# Antibody Fv variants against a DUF6129 protein

The target was a DUF6129 domain-containing protein from Pseudomonadota, possibly just one domain of it. The site spanned a helical patch near the N-terminus, a lysine-bearing turn between strands, and the acidic C-terminal tail.

Target sequence: MMTPEQLASVVEQVTQHGLADSNLTYLRAHFPELHFTWCMDDDVCGPQPAAQGKGFNVYLVDGSNHCLCFTPSLEAASGVVIAELGEDDD

Starting Fv: VH: QVQLVQSGAEVKKPGASVKVSCKASGYLSRRSVIHWVRQAPGQGLEWMGWIFVGNGVTNYAQKVQGRVTMTADTSTSTAYMDLRSLRSDDTAVYYCARERLRDTMDVWGQGTTVTVSS VL: DIVMTQTPLSLSVTPGQPASISCKSSQSVQRLDGKNYLYWYLQKPGQPPQLLIYEGSNRFSGVPDRFSGSGSGTDFTLKISRVEAEDVGIYYCMQSFKIPDTFGQGTKVEIK

In silico complex, binder last:
Amino acid sequence: MMTPEQLASVVEQVTQHGLADSNLTYLRAHFPELHFTWCMDDDVCGPQPAAQGKGFNVYLVDGSNHCLCFTPSLEAASGVVIAELGEDDD
Amino acid sequence: QVQLVQSGAEVKKPGASVKVSCKASGYLSRRSVIHWVRQAPGQGLEWMGWIFVGNGVTNYAQKVQGRVTMTADTSTSTAYMDLRSLRSDDTAVYYCARERLRDTMDVWGQGTTVTVSS
Amino acid sequence: DIVMTQTPLSLSVTPGQPASISCKSSQSVQRLDGKNYLYWYLQKPGQPPQLLIYEGSNRFSGVPDRFSGSGSGTDFTLKISRVEAEDVGIYYCMQSFKIPDTFGQGTKVEIK
């Protein structure tokens, strides 16, 4: 379960400090209940972003099943995918 | 080498709006960030906001929040800054600038003078 | 907002002499990656600003090596080892660590 405040905090942290390994370590330490994954946005197919930032989109995931599945619901979310926008967007 | 060419000078009355264009001579990629910075006569530089072209996300300085809209059109390689409800203290030269690396504004437009007078 | 304070605000220099400009931020501009999000710009008379130094100490392409930036966290310095006539203008520091981006007041450098 995520709150809107947690999502906003994640977006602000990524905007301010970027998608460096040190920032992912920081995010995992400060939100130990949440799963954090990053990828290129062109690897994401189907869902709409739950939040958008400077050069990245954020998608919610629910790990309650046997896999991590995208969810539109903050209440169902156990983590996020932070997806970087690339030059090659189709 | 990218150049940014801005629209011409504007003279406006208080309460009007102005829309300044900023055209990239090359390609305005989806990774482009365009900043807008203004400079009142005899004053320093004041940051107004940026737009990330790829997803349209904007961030505006609090002083202009609610009066400014920044947009970009990749098909014409042009960014726009629309400032509404003009006041005399909006008189300034308005610059667009491209960010290459995390707010490193390495290419600047020539500036657009906007004069707001009664 | 992060306040950027430049000193001096005006500097009159004999050609060939060094110049030094201080920029202090009201809070650290260093991100978790260790980089300082601090920049120096020169605005020559009648021109838009041009980038001199990025990330506190890196000279931008084409900037003469008489320009150097130093400092970390909250205290930054721009040095010109030998001021030339073409260096006349207003120098600004800027931070991009936290929105809104903010500039120092500017330092006018002129030849006496």

All structures and binding outcomes here came from computed predictions, not measurements. HC and LC mark the binder's heavy and light chains, and numbering is sequential along each chain. Each variant was compared with the template, meaning the best design up to that point.

## CDR-L3 and CDR-H1

The first variant examined LC I99N, at an isoleucine that only grazed target Thr15. Predicted binding was essentially unaffected, and the edit was not kept. The asparagine found no lasting partner, suggesting that the original contact mattered little.

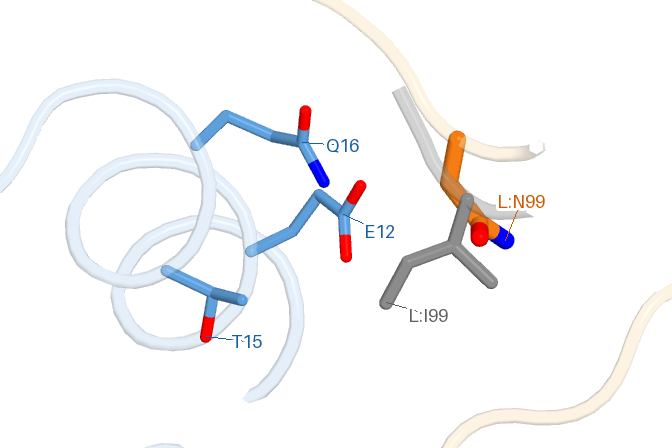
LC I99N near target Glu12, Thr15 and Gln16, with the old side chain gray, the new one orange and target residues blue. These views use one predicted model apiece and draw its polar contacts as dashes; the text counts only contacts that most of the models share.

HC R30K replaced a CDR-H1 arginine that had no stable hold on the target. It was likely a wash, and the arginine stayed. The lysine lay against target Asp88 and hydrogen-bonded to it through its own backbone, but these contacts brought no clear benefit.

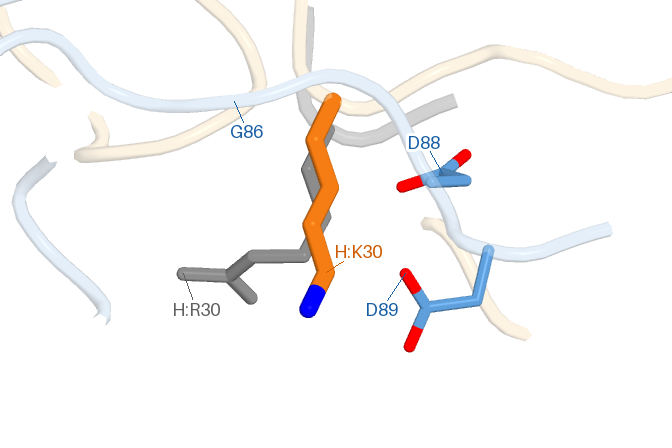
HC R30K beside target Gly86, Asp88 and Asp89.

LC S96N changed a CDR-L3 serine that also lacked a steady partner. Adding it was expected to make binding tighter, and this variant became the template. The asparagine made no steady contact either. Elsewhere, HC Arg30 reached target Asp88, HC Leu101 met target Lys54, and HC Asn55 traded target Leu85 for a hydrogen bond to target Asn57. An indirect effect on loop positioning was possible, but local contacts did not explain the gain.

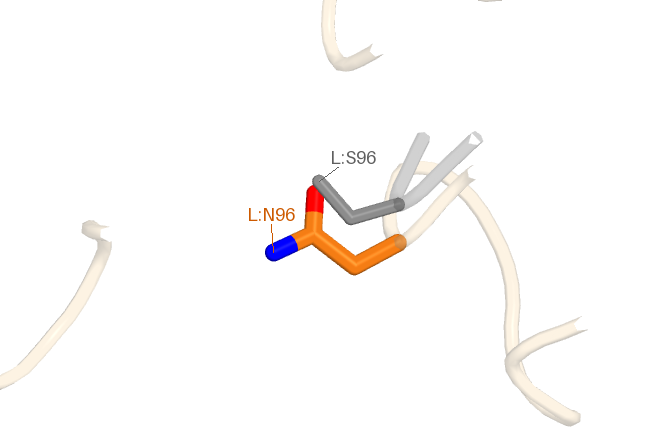
LC S96N, with no target residue near enough to draw.

LC I99N was examined again on this template, where the isoleucine still brushed target Thr15. Modelled binding was about the same, so the edit was left out. The asparagine touched Thr15 just as lightly, consistent with a tolerant edge position.

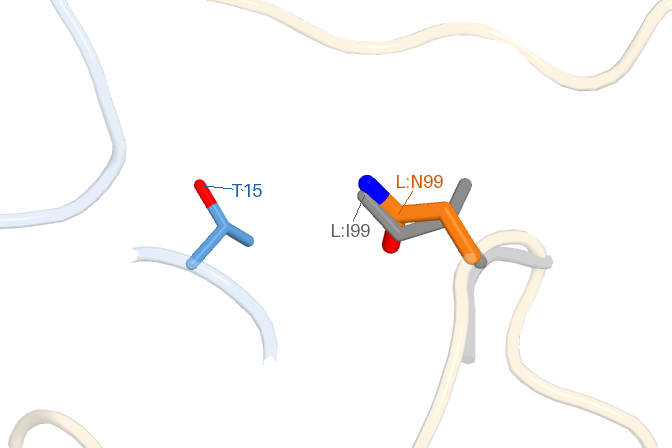
LC I99N next to target Thr15.

## The heavy chain at the lysine turn and acidic tail

HC V33Y and HC V57L came together. HC Val33 had rested against target Lys54, and HC Val57 against target Gln52 and Gly53. The pair was likely a major setback and was dropped. The complex could not be modelled reliably. Larger side chains may have crowded the turn, though neither edit could be blamed individually.

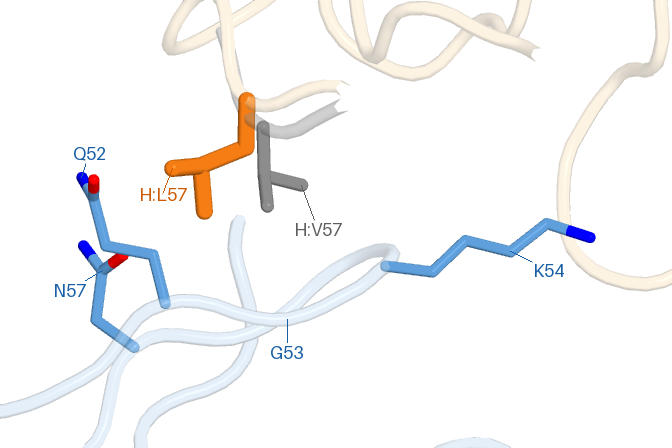
HC V57L, with the variant overlaid on the template's pose, near target Gln52, Gly53, Lys54 and Asn57.

HC E99D shortened the CDR-H3 glutamate that formed a salt bridge with target Lys54. Adding it was predicted to weaken binding, so the glutamate stayed. The aspartate held no steady contact, although HC Asp103 picked up a bridge to the lysine. With the same charge but one less methylene, the side chain probably fell short.

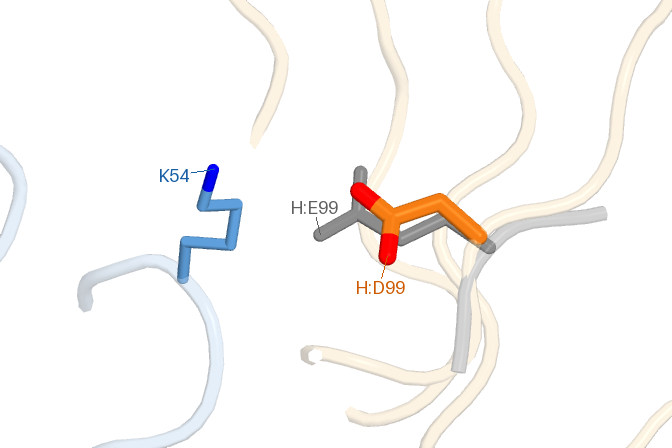
HC E99D beside target Lys54.

Next examined was HC R30Y. In this template, the arginine formed a salt bridge with target Asp42 and leaned on target Asp88. Computed binding was diminished, and the edit was set aside. The tyrosine engaged nothing consistently. This acidic area seemed to prefer a positive charge, which also fit the earlier tolerance of lysine.

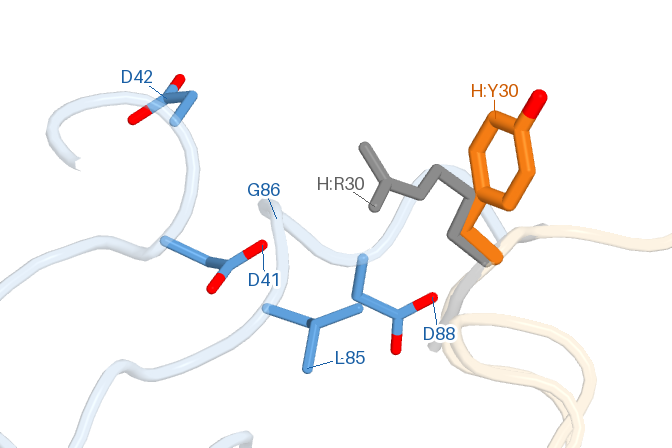
HC R30Y near target Asp41, Asp42 and Asp88.

HC F52L was then paired with HC E99D. The CDR-H2 phenylalanine had covered target Lys54, Gly55 and Leu85, while the glutamate paired with that same lysine. The combination was likely a severe setback and was not kept. No trustworthy binding geometry emerged. Since E99D alone had cost less, losing the broad aromatic face probably added to the damage.

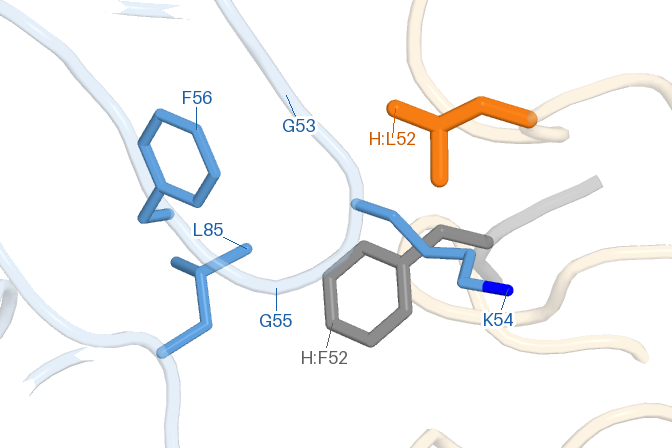
HC F52L by target Lys54, Gly55 and Leu85.

HC R30N with HC F52N put asparagines in place of the arginine at target Asp42 and Asp88 and the ring over target Lys54, Gly55 and Leu85. Adding both was expected to make binding far weaker, and the template stood. The binder's placement became uncertain. Lost charge, lost nonpolar packing or both could have been responsible.

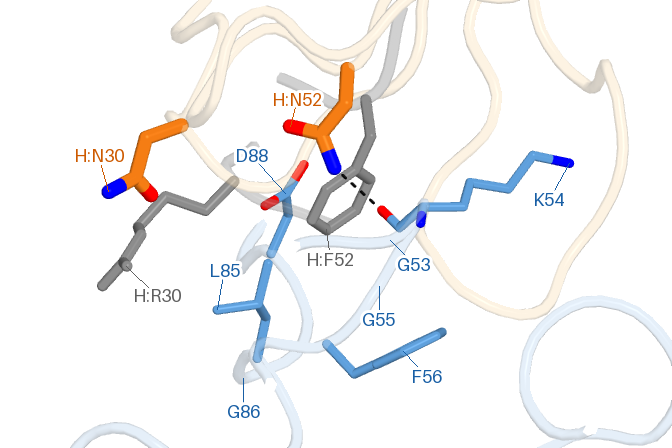
HC F52N and HC R30N with target Lys54, Gly55, Leu85 and Asp88.

## The light chain at the helical patch

In CDR-L1, LC R31F was examined. The arginine had hydrogen-bonded to the backbone of target Gln16 and touched target His17. Predicted binding was enhanced, and the edit joined the template. The phenylalanine settled among target His17, Ser22, Asn23 and Tyr26, where a flat nonpolar ring plausibly fit better than a flexible charged chain. LC Tyr37 also gained a hydrogen bond to target His17 and HC Trp50 reached target Thr15, while some heavy-chain contacts disappeared, including the bridge to target Asp42.

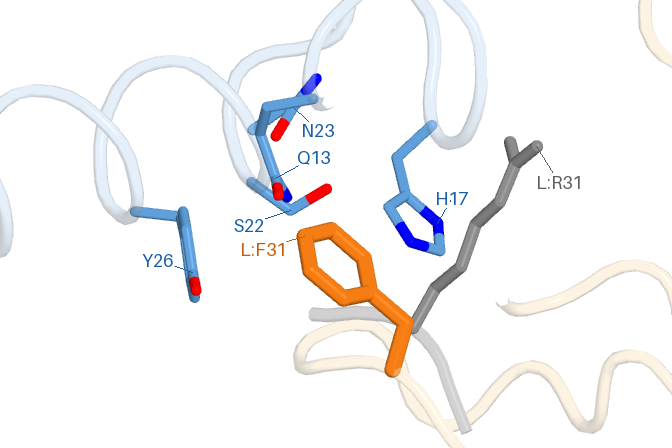
LC R31F, with the previous binder overlaid on the new pose, among target His17, Ser22, Asn23 and Tyr26.

LC F31H then replaced that ring between target His17, Ser22, Asn23 and Tyr26. It was likely a setback, and the phenylalanine stayed. The histidine hydrogen-bonded to target Asn23 but lost Tyr26, while LC Asp33 bonded to target Ser22. The added polar contacts apparently did not repay the lost packing.

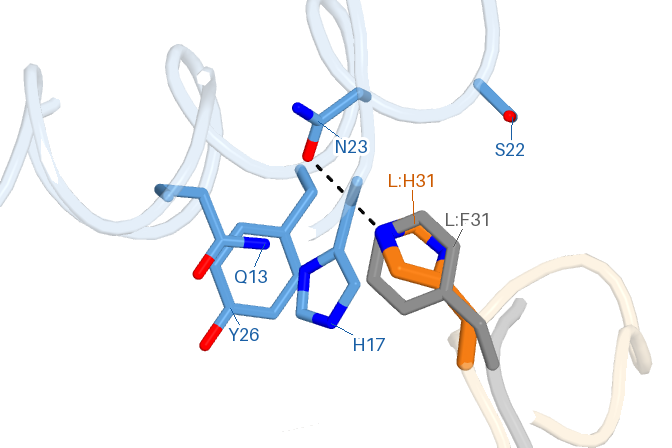
LC F31H among target His17, Ser22, Asn23 and Tyr26.

LC F97H and LC I99N arrived together. LC Phe97 had lain against target His17 and hydrogen-bonded to it through its own backbone, while LC Ile99 now contacted target Gln16. Adding the pair was expected to make binding tighter, and both were carried forward. LC His97 kept the old contacts and added a hydrogen bond to target His17, LC Asn99 rested on target Glu12, and HC Arg102 gained a salt bridge to target Glu84. A ring able to hydrogen-bond may have helped, but neither edit was tested alone on this template, so the credit belonged to the pair.

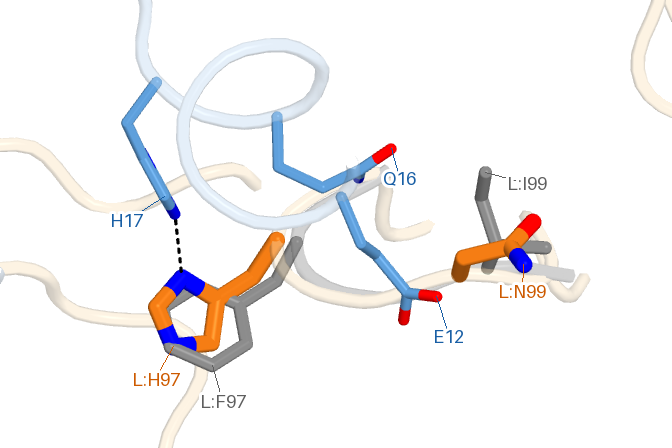
LC F97H and LC I99N beside target Glu12, Gln16 and His17.

LC F31H was re-examined on the updated template, where the phenylalanine still touched target His17, Ser22, Asn23 and Tyr26. Modelled binding was again diminished, and the edit was dropped. This time the histidine kept target His17 and Tyr26 and bonded to Asn23, but lost Ser22. The smaller, more polar ring probably covered the patch less well in both variants, whichever contact it gave up.

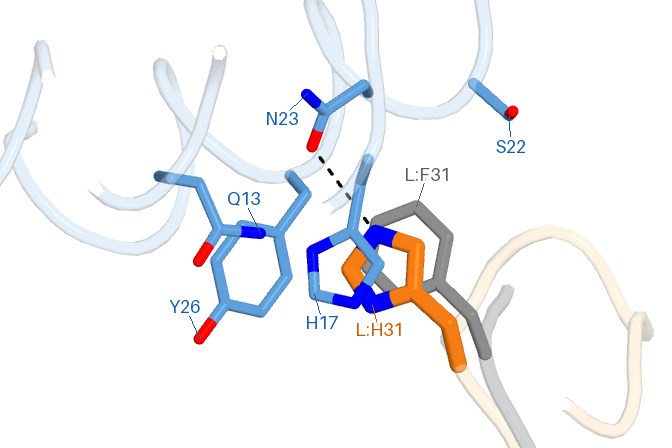
LC F31H with target Gln13, His17, Ser22, Asn23 and Tyr26.

## CDR-H2 and CDR-L1

HC F52R and LC F31Y changed the phenylalanine over target Lys54 and Gly55 and the one on target His17, Ser22, Asn23 and Tyr26. Together they were likely a large setback and were not kept. The arginine bonded to the backbone of target Lys54 but left Gly55. The tyrosine bonded to target Gln13 and Asn23 but left Ser22 and Tyr26. Salt bridges from HC Arg30 and Arg31 to the tail also vanished. A positive charge beside the lysine or a hydroxyl in the helical patch could have been at fault, and this variant did not separate them.

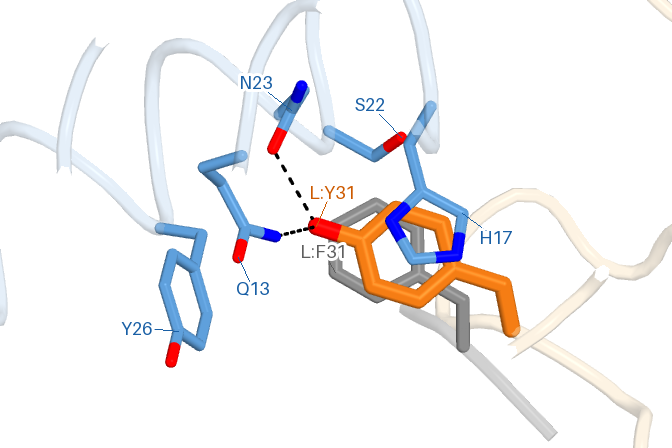
LC F31Y among target Gln13, His17, Ser22, Asn23 and Tyr26.

HC V57N replaced the valine lying on target Gln52 and Gly53. Adding it was predicted to make binding weaker, so the valine stayed. The asparagine kept those contacts and hydrogen-bonded to the backbone of target Gln52 and Lys54, but HC Asn55 lost target Leu85 and HC Arg102 lost its bridge to target Glu84. Stripping water from the amide, or a shift of the loop, may have cost more than the new bonds returned.

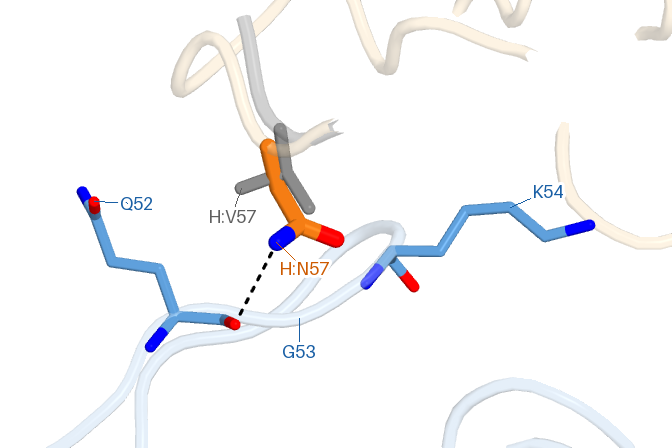
HC V57N against target Gln52, Gly53 and Lys54.

## The whole interface

The best design carried LC R31F, S96N, F97H and I99N, with the heavy chain unchanged. Its predicted binding was far better than the start's, and its interface was modelled with confidence.

Final Fv: VH: QVQLVQSGAEVKKPGASVKVSCKASGYLSRRSVIHWVRQAPGQGLEWMGWIFVGNGVTNYAQKVQGRVTMTADTSTSTAYMDLRSLRSDDTAVYYCARERLRDTMDVWGQGTTVTVSS VL: DIVMTQTPLSLSVTPGQPASISCKSSQSVQFLDGKNYLYWYLQKPGQPPQLLIYEGSNRFSGVPDRFSGSGSGTDFTLKISRVEAEDVGIYYCMQNHKNPDTFGQGTKVEIK

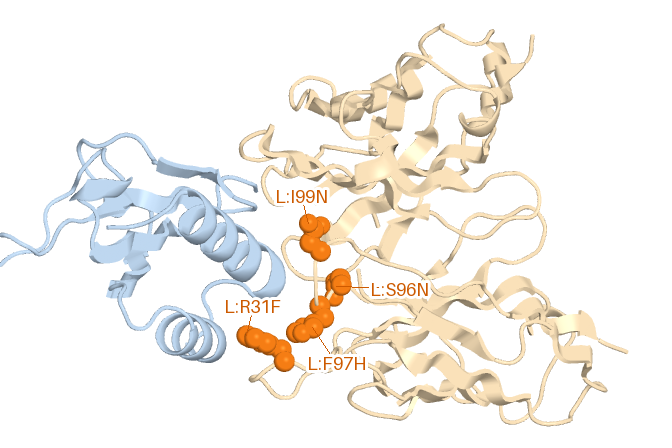
The final complex, with the target pale blue, the binder pale orange and side chains that differ from the start as orange spheres.

Around target Lys54, the predictions favored an aromatic ring at HC 52, glutamate's full reach at HC 99, and compact valines at HC 33 and 57, although HC 33 and 52 were only changed alongside other edits. Toward the acidic tail they favored a positive charge at HC 30, with HC Arg31 and Arg102 also forming salt bridges. Around target His17 they favored phenylalanine at LC 31, asparagine at LC 96, and histidine at LC 97 together with asparagine at the otherwise tolerant LC 99.

They argued against shortening the acid, enlarging both valines, removing the charge at HC 30, or trading nonpolar packing at LC 31 and HC 57 for polar side chains, even ones that made new hydrogen bonds.